# Nanobody designs against a bacterial DUF3718 protein

The target is a bacterial DUF3718 domain-containing protein, and the sequence used may represent just one domain of it.

Target sequence: MKIQHAFAALTLGCLSLGATAAMSPDVENKLIAVCKTGLSDSQVQFLSTMKEHRINETRVFPRLVCNGETFYDFAVSNGSNRTAERIARYLPGKVTIKDLAMNHADEMLYVEFDK

The binder is a 124-residue nanobody (VHH), numbered sequentially along its chain rather than by an antibody scheme.

Starting sequence: QVQLQESGGGLVQAGGSLKLSCTASGLTGRLYEMGWFRQIARKKREFVASIVVASRDTNYLDSVKGRFIISRDDAKNTLYLQMNSLKPEDTAVYYCAAVLVYDYGGILIYLLYWGQGTQVTVSS

Predicted complex (target, then binder):
Amino acid sequence: MKIQHAFAALTLGCLSLGATAAMSPDVENKLIAVCKTGLSDSQVQFLSTMKEHRINETRVFPRLVCNGETFYDFAVSNGSNRTAERIARYLPGKVTIKDLAMNHADEMLYVEFDK
Amino acid sequence: QVQLQESGGGLVQAGGSLKLSCTASGLTGRLYEMGWFRQIARKKREFVASIVVASRDTNYLDSVKGRFIISRDDAKNTLYLQMNSLKPEDTAVYYCAAVLVYDYGGILIYLLYWGQGTQVTVSS
């Protein structure tokens, strides 16, 4: 049933649909590129990727999940320790008084890819 | 001021070899890592290879592994890319990149610098 035939119906959709729409391919590709900077400890690759894709590290790094691991943990598990240290600068500290709710805190950004 | 000067580009037949060089000068911080990127017309720059100066750890784009070899001469602060078994798809402007690290009281700042590029053209 590959029909996603419903397309026609979707094309008329005028109204926006909930905000939790699936991630666009362009955004997904940028996030995969960010994740891949955790595969090696190369600062050349890290810095060039963030500049190329205009990544907002403060918003992305705490929320990014790469192949089931947070971006920080993904970098550590691949031996990318300096990269992990740079990522950690953007993660929330534990001081938190109000961690309260963090309610939905920010939605996490999940991507999967072949290493 | 930091300058990266590439050389060694040119025209070569498919299957041939070419060696690129990049000399770093004017360093205002400690040279941490150097690498090569390439830009095929109308596409974004693509990482090719890099080497960490102190540890000599190298990284390669998968499509060039086994064909390209990155190396450095520490005494000359010169980076090399030996490109073997060249294919028409390797045609691009190749850019040298360097990351310098600056230490301000234990806080490390890494900055990325680029060379001006050298053209490599592989004819079939």

The site on the target comprises a loop (Ser40, Asp41, Ser42), the helical stretch after it (Gln43, Val44, Gln45, Leu47, Ser48, Glu52, His53), and the helical arginines Arg82, Arg86 and Arg89. The starting nanobody meets it mainly through CDR1, CDR3 and framework residues.

Every structure and outcome here reflects a computed view of the interface, not a laboratory measurement. Each design makes one or two replacements in the binder and is compared with the reference, the best design up to that point.

## 1. E33T and L112P

Binder Glu33, in CDR1, hydrogen-bonds to target Ser42 and the backbone of Gln43 and Val44, and packs against Ser42 and Val44. Binder Leu112, in CDR3, rests on target Leu47 and Ser48. When E33T and L112P are introduced, predicted binding declines.

No reliable pose emerges. Threonine may be too short for glutamate's hydrogen bonds, and proline may distort CDR3, but their effects cannot be separated. The starting design remains the reference.

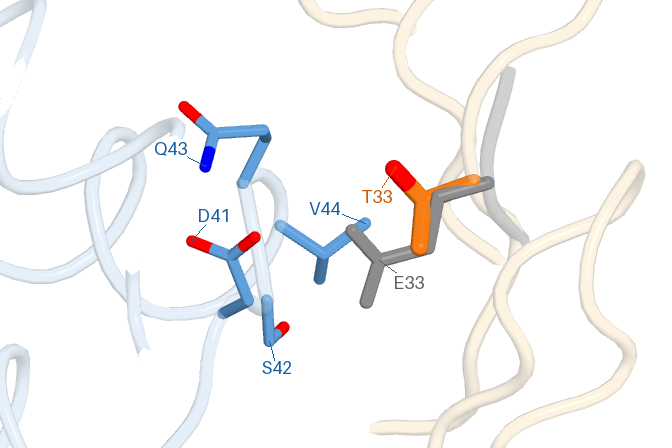
E33T laid onto the reference pose near target Asp41 to Val44, with the old side chain gray, the new one orange and target residues blue. Only one of the repeated predictions is pictured each time, with dashes for its possible hydrogen bonds; the description keeps to bonds found in a majority of the models.

## 2. N59Q and V99M

Binder Asn59, in CDR2, grazes target Ser40, Ser42 and Gln45, while Val99, in CDR3, packs against target Gln43, Val44 and Leu47. If N59Q and V99M were made, binding would be expected to suffer.

The binder's placement becomes uncertain. Both side chains grow, and methionine could crowd the spot valine fills, though either might be responsible. Neither is kept.

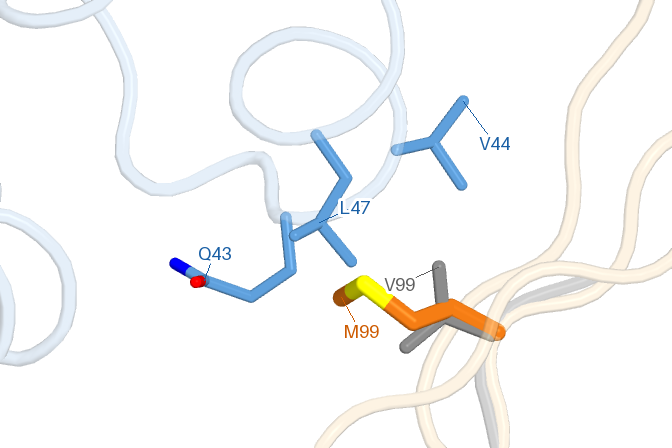
V99M laid onto the reference pose, with target Gln43, Val44 and Leu47.

## 3. S50P and L112Y

Binder Ser50, in CDR2, only brushes target Ser42 and Gln45, and Leu112 lies against target Leu47 and Ser48. With S50P and L112Y applied, predicted binding is reduced.

No dependable complex is modelled. Proline removes a backbone hydrogen-bond donor and could disturb the fold, or tyrosine may be too bulky against the target helix. The reference stands.

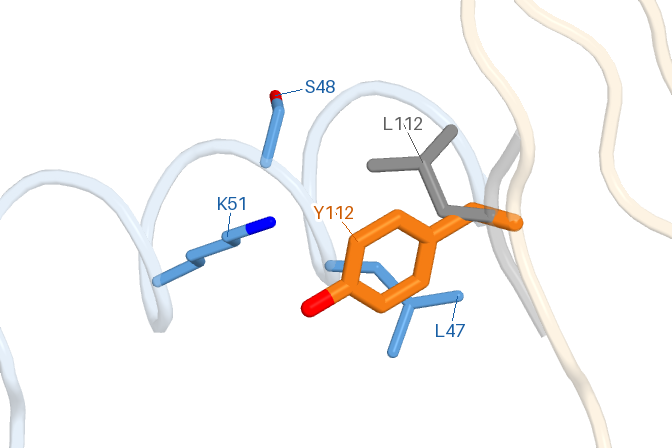
L112Y laid onto the reference pose, with target Leu47, Ser48 and Lys51.

## 4. E33F and Y110D

Binder Glu33 hydrogen-bonds along target Ser42 to Val44, and Tyr110, in CDR3, packs against target Gln43 and Arg86. Predicted binding, given E33F and Y110D, drops.

The pose is unresolved. Phenylalanine cannot supply glutamate's hydrogen bonds, and aspartate, although complementary in charge to arginine, lacks tyrosine's broad packing surface. Either loss could matter, and both replacements are discarded.

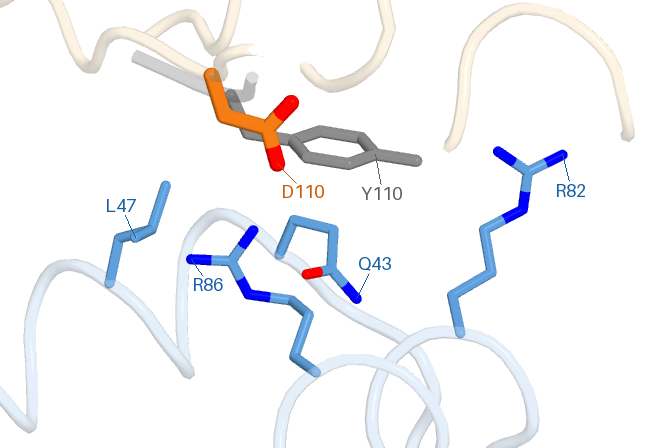
Y110D laid onto the reference pose, with target Gln43, Leu47, Arg82 and Arg86.

## 5. L31I and A54G

Neither binder Leu31, in CDR1, nor Ala54, in CDR2, touches the target consistently. When L31I and A54G are introduced, predicted binding improves.

The new residues make no steady contact either, so contacts do not explain the gain. An indirect effect on loop shape or flexibility is possible. The pair is carried forward as the new reference.

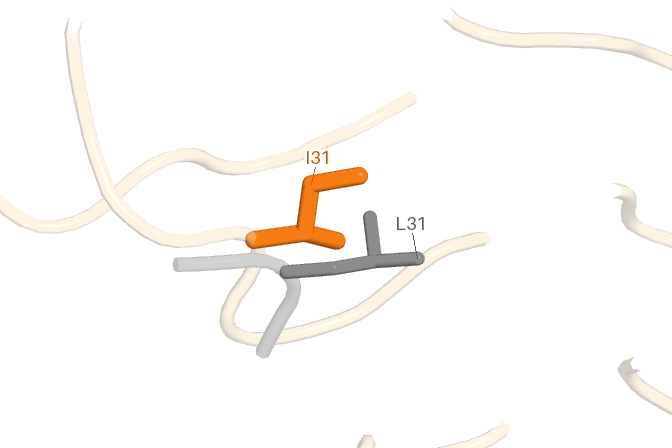
L31I, with no target residue close enough to be drawn.

## 6. V52I

Binder Val52, in CDR2, has no steady contact with the target. If V52I were made, binding would be expected to improve.

Ile52 packs against target Asp41. Binder Tyr32 also gains a hydrogen bond to the Asp41 backbone, while giving one up to target Arg82. The extra carbon apparently lets the side chain reach the target loop and may help settle CDR1 against it. V52I joins the reference.

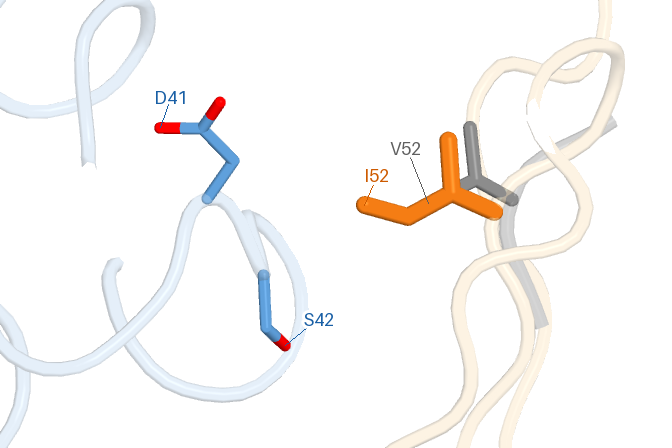
V52I beside target Asp41 and Ser42.

## 7. A97L

Binder Ala97, at the base of CDR3, sits just within reach of target Val44. With A97L applied, predicted binding is greatly reduced.

No credible pose remains. A marginal contact need not mean spare room: leucine probably crowds target Val44 or the neighboring binder side chains. Alanine stays.

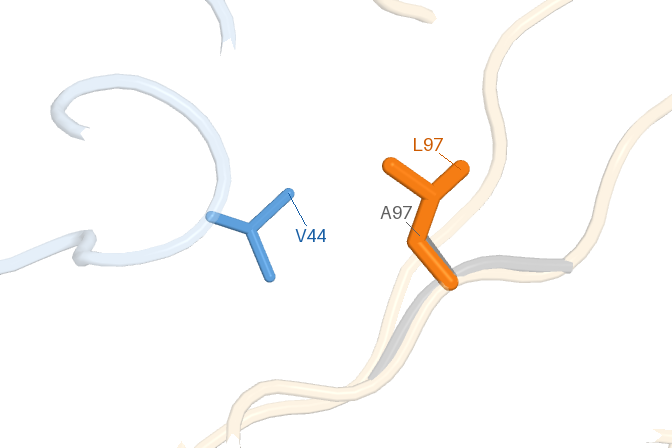
A97L laid onto the reference pose, with target Val44.

## 8. N59L and I107Y

Binder Asn59 skims target Ser40, Ser42 and Gln45, and Ile107, in CDR3, makes no lasting target contact. Predicted binding, given N59L and I107Y, rises sharply.

Leu59 now packs against target Ser40, and Tyr107 against target Arg89. Leucine offers a nonpolar surface to the loop, while an aromatic ring suits arginine's long chain and flat, charged tip. Added packing at opposite edges of the site plausibly explains the gain, though neither replacement can be credited alone. Both enter the reference.

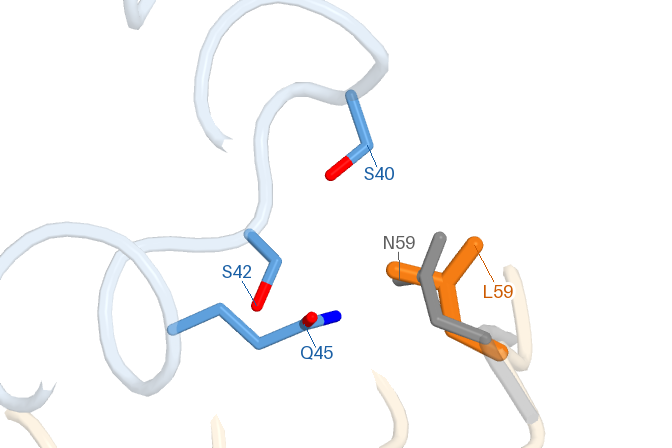
N59L beside target Ser40, Ser42 and Gln45.

## 9. L108I

Binder Leu108, in CDR3, hydrogen-bonds to target Arg89 through its backbone. When L108I is introduced, predicted binding holds about steady.

Ile108 makes the same bond. A main-chain contact is presumably indifferent to such a modest change in side-chain branching. The reference keeps leucine.

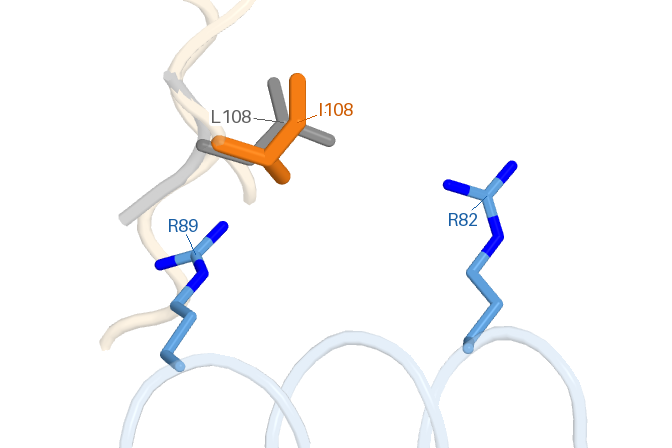
L108I beside target Arg82 and Arg89.

## 10. Y32E

Binder Tyr32, in CDR1, hydrogen-bonds to the backbone of target Asp41 and packs against Gln43. If Y32E were made, binding would be expected to weaken severely.

Glu32 forms a salt bridge with target Arg82, but tyrosine's contacts disappear, and binder Tyr110 loses the hydrogen bond and packing it has with Arg82 in the reference. The new charge pair seems to draw that arginine away from an existing partner without making up for the lost ring. Tyrosine is retained.

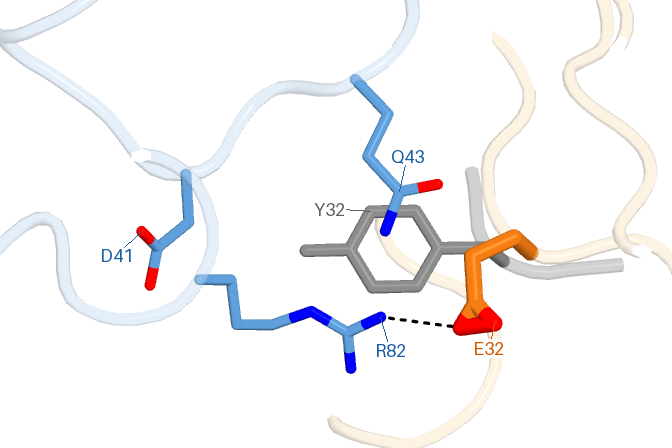
Y32E beside target Asp41, Gln43 and Arg82.

## 11. E33S and L59T

Binder Glu33 hydrogen-bonds to target Ser42 and the backbone just beyond it, and Leu59 leans on target Ser40. With E33S and L59T applied, predicted binding is much reduced.

The complex cannot be modelled with confidence. Serine is polar but short and uncharged, and threonine offers less packing surface than leucine, so both could contribute. The reference is unchanged.

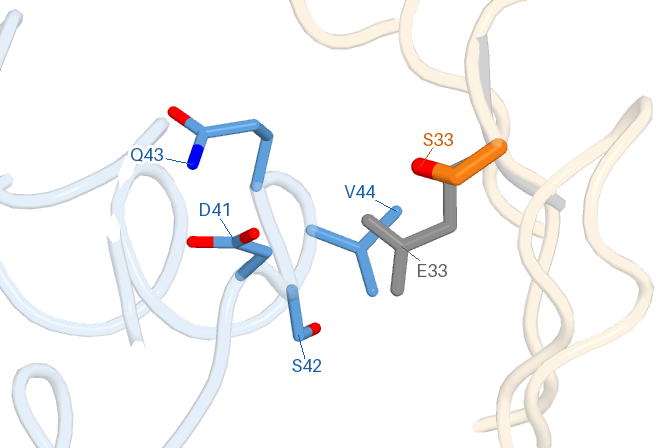
E33S laid onto the reference pose, with target Asp41 to Val44.

## 12. I52K and L59F

In CDR2, binder Ile52 packs against target Asp41, and Leu59 against target Ser40. Predicted binding, given I52K and L59F, stays roughly level.

Lys52 forms a salt bridge with target Asp41 and hydrogen-bonds to its backbone, while Phe59 spreads across target Ser40, Asp41 and Ser42. However, binder Tyr32 loses its hydrogen bond to the Asp41 backbone. The gains and the loss may cancel, and burying a lysine's charge also carries a cost. The pair is not adopted.

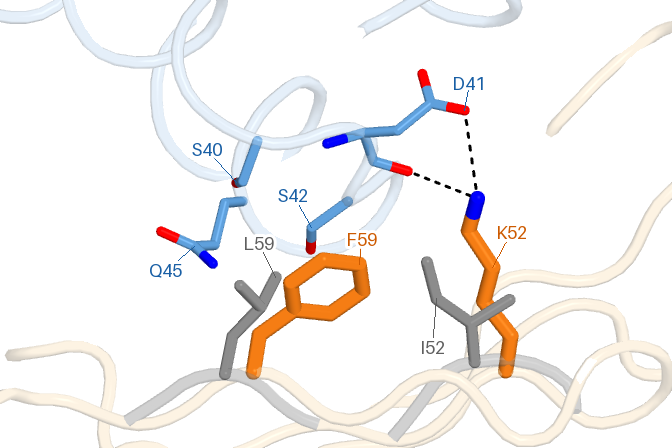
L59F and I52K beside target Ser40, Asp41, Ser42 and Gln45.

## 13. Y32H and V99K

Binder Tyr32 engages the target's Asp41 backbone and Gln43, and Val99 nestles against target Gln43, Val44 and Leu47. When Y32H and V99K are introduced, predicted binding declines steeply.

No trustworthy pose is found. Lysine brings charge to a largely hydrophobic patch, and histidine lacks tyrosine's reach; either could account for the result. Both are dropped.

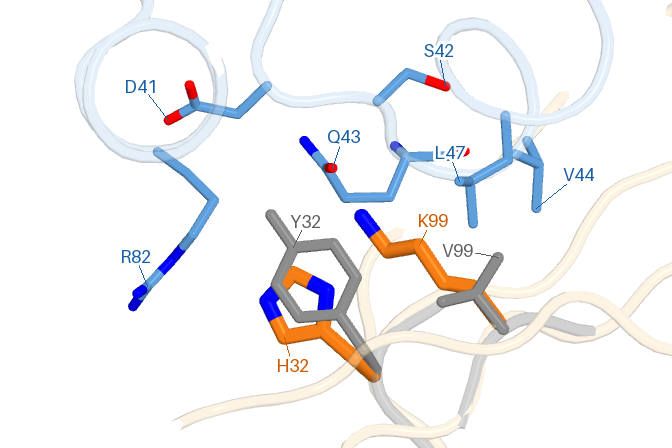
V99K and Y32H laid onto the reference pose, with target Asp41 to Val44, Leu47 and Arg82.

## 14. E33R

Binder Glu33 meets target Ser42 and the backbone of Gln43 and Val44, where a helix begins. If E33R were made, binding would be expected to fall drastically.

This single replacement leaves no well-defined pose. The first turn of a helix exposes backbone NH groups and a partial positive charge, which suit a carboxylate. Arginine, a larger, positively charged hydrogen-bond donor, is probably a poor match. Glutamate stays.

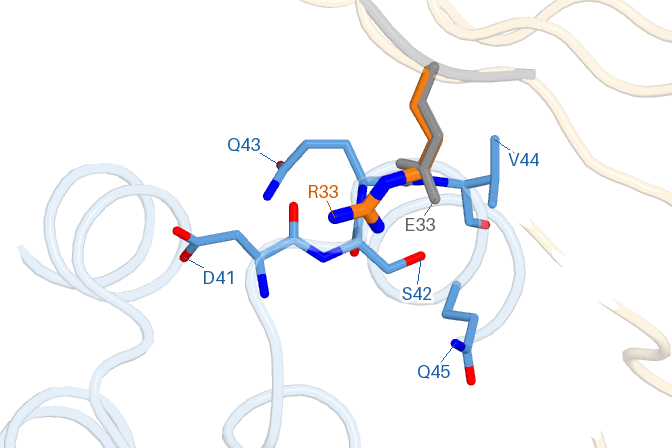
E33R laid onto the reference pose, with target Asp41 to Gln45.

## 15. E33M

Besides hydrogen-bonding, binder Glu33 packs against target Ser42 and Val44. With E33M applied, predicted binding is sharply reduced.

The binder again has no settled position. Methionine roughly matches glutamate in length but is neutral and accepts hydrogen bonds poorly, which suggests that filling the space is not enough and the carboxylate itself matters. The reference stands.

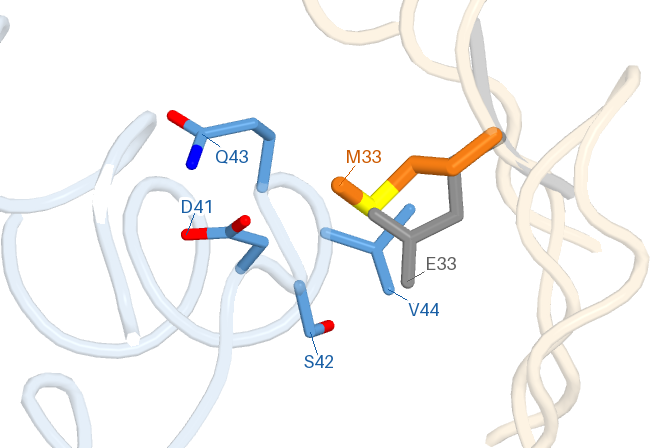
E33M laid onto the reference pose, with target Asp41 to Val44.

## 16. E33Y and Y107D

Binder Glu33 caps the target helix at Gln43 and Val44, and Tyr107 lies against target Arg89. Predicted binding, given E33Y and Y107D, drops steeply.

No convincing pose results. Losing Glu33 could be sufficient, judging by the single replacements there, so this design says little about aspartate at binder position 107. Neither change is kept.

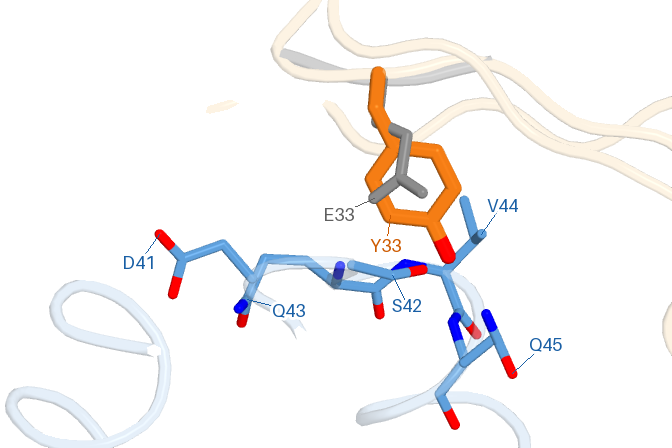
E33Y laid onto the reference pose, with target Asp41 to Gln45.

## 17. I52A

Binder Ile52 rests against target Asp41. When I52A is introduced, predicted binding declines.

Ala52 leaves Asp41 and only grazes target Arg82. Binder Glu33 gains packing against target Gln43 and a salt bridge with Arg82, but Tyr32 loses its bond to the Asp41 backbone, Tyr107 its packing on Arg89, and Tyr110 its packing on Gln43. As with valine, the side chain seems too short to brace the target loop, and the wider losses suggest the binder shifts. Isoleucine is retained.

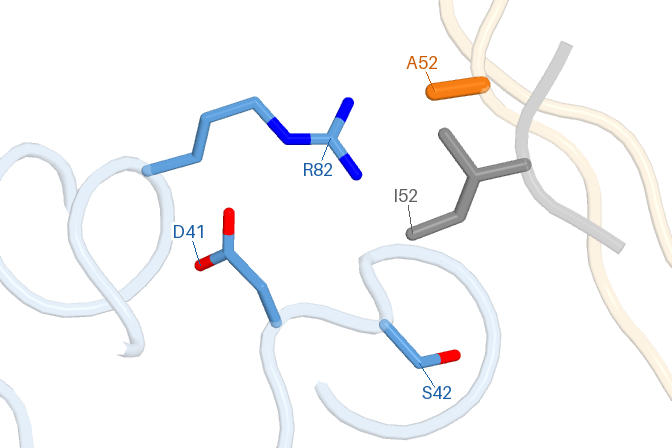
I52A beside target Asp41, Ser42 and Arg82.

## The best design and what the target wants

Design 8 is the best overall, carrying L31I, V52I, A54G, N59L and I107Y. Its modelled interface is confident, and its predicted binding is far better than that of the starting design.

Final sequence: QVQLQESGGGLVQAGGSLKLSCTASGLTGRIYEMGWFRQIARKKREFVASIIVGSRDTLYLDSVKGRFIISRDDAKNTLYLQMNSLKPEDTAVYYCAAVLVYDYGGYLIYLLYWGQGTQVTVSS

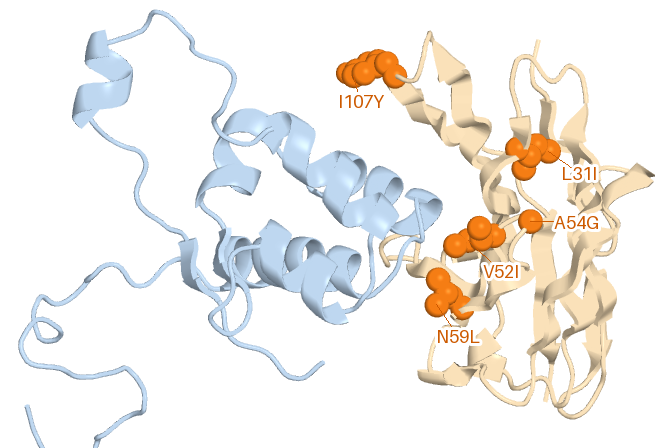
The whole final complex, with the target pale blue, the binder pale orange and side chains that differ from the start as orange spheres.

The predictions favor a glutamate at binder position 33, hydrogen-bonding to target Ser42 and the start of the adjoining helix. Every design that replaces it fares worse, including the single changes to arginine and methionine.

Around target Val44, Leu47 and Ser48, they favor the existing hydrophobic surface of binder Phe37, Phe47, Val99 and Leu112, with a small residue at 97. The phenylalanines are untested, as is binder Lys44 against target Glu52, and positions 99 and 112 are varied only alongside other changes.

At the target loop, they favor binder Tyr32 and a side chain at 52 long enough to reach Asp41. Isoleucine there does better than valine or alanine, and Lys52 with Phe59 roughly equals Ile52 with Leu59. Toward the target's arginines, the favored design presents Tyr107, Tyr110 and the backbone of residue 108, where leucine and isoleucine serve about equally. Ile31 and Gly54 help as a pair, for reasons the contacts do not reveal.

The predictions argue against removing the carboxylate at 33, putting a bulky residue at 97, shortening 52, or trading Tyr32 for a charge pair. New salt bridges bring no net gain in these designs, whereas added packing around the preserved center accompanies better predicted binding.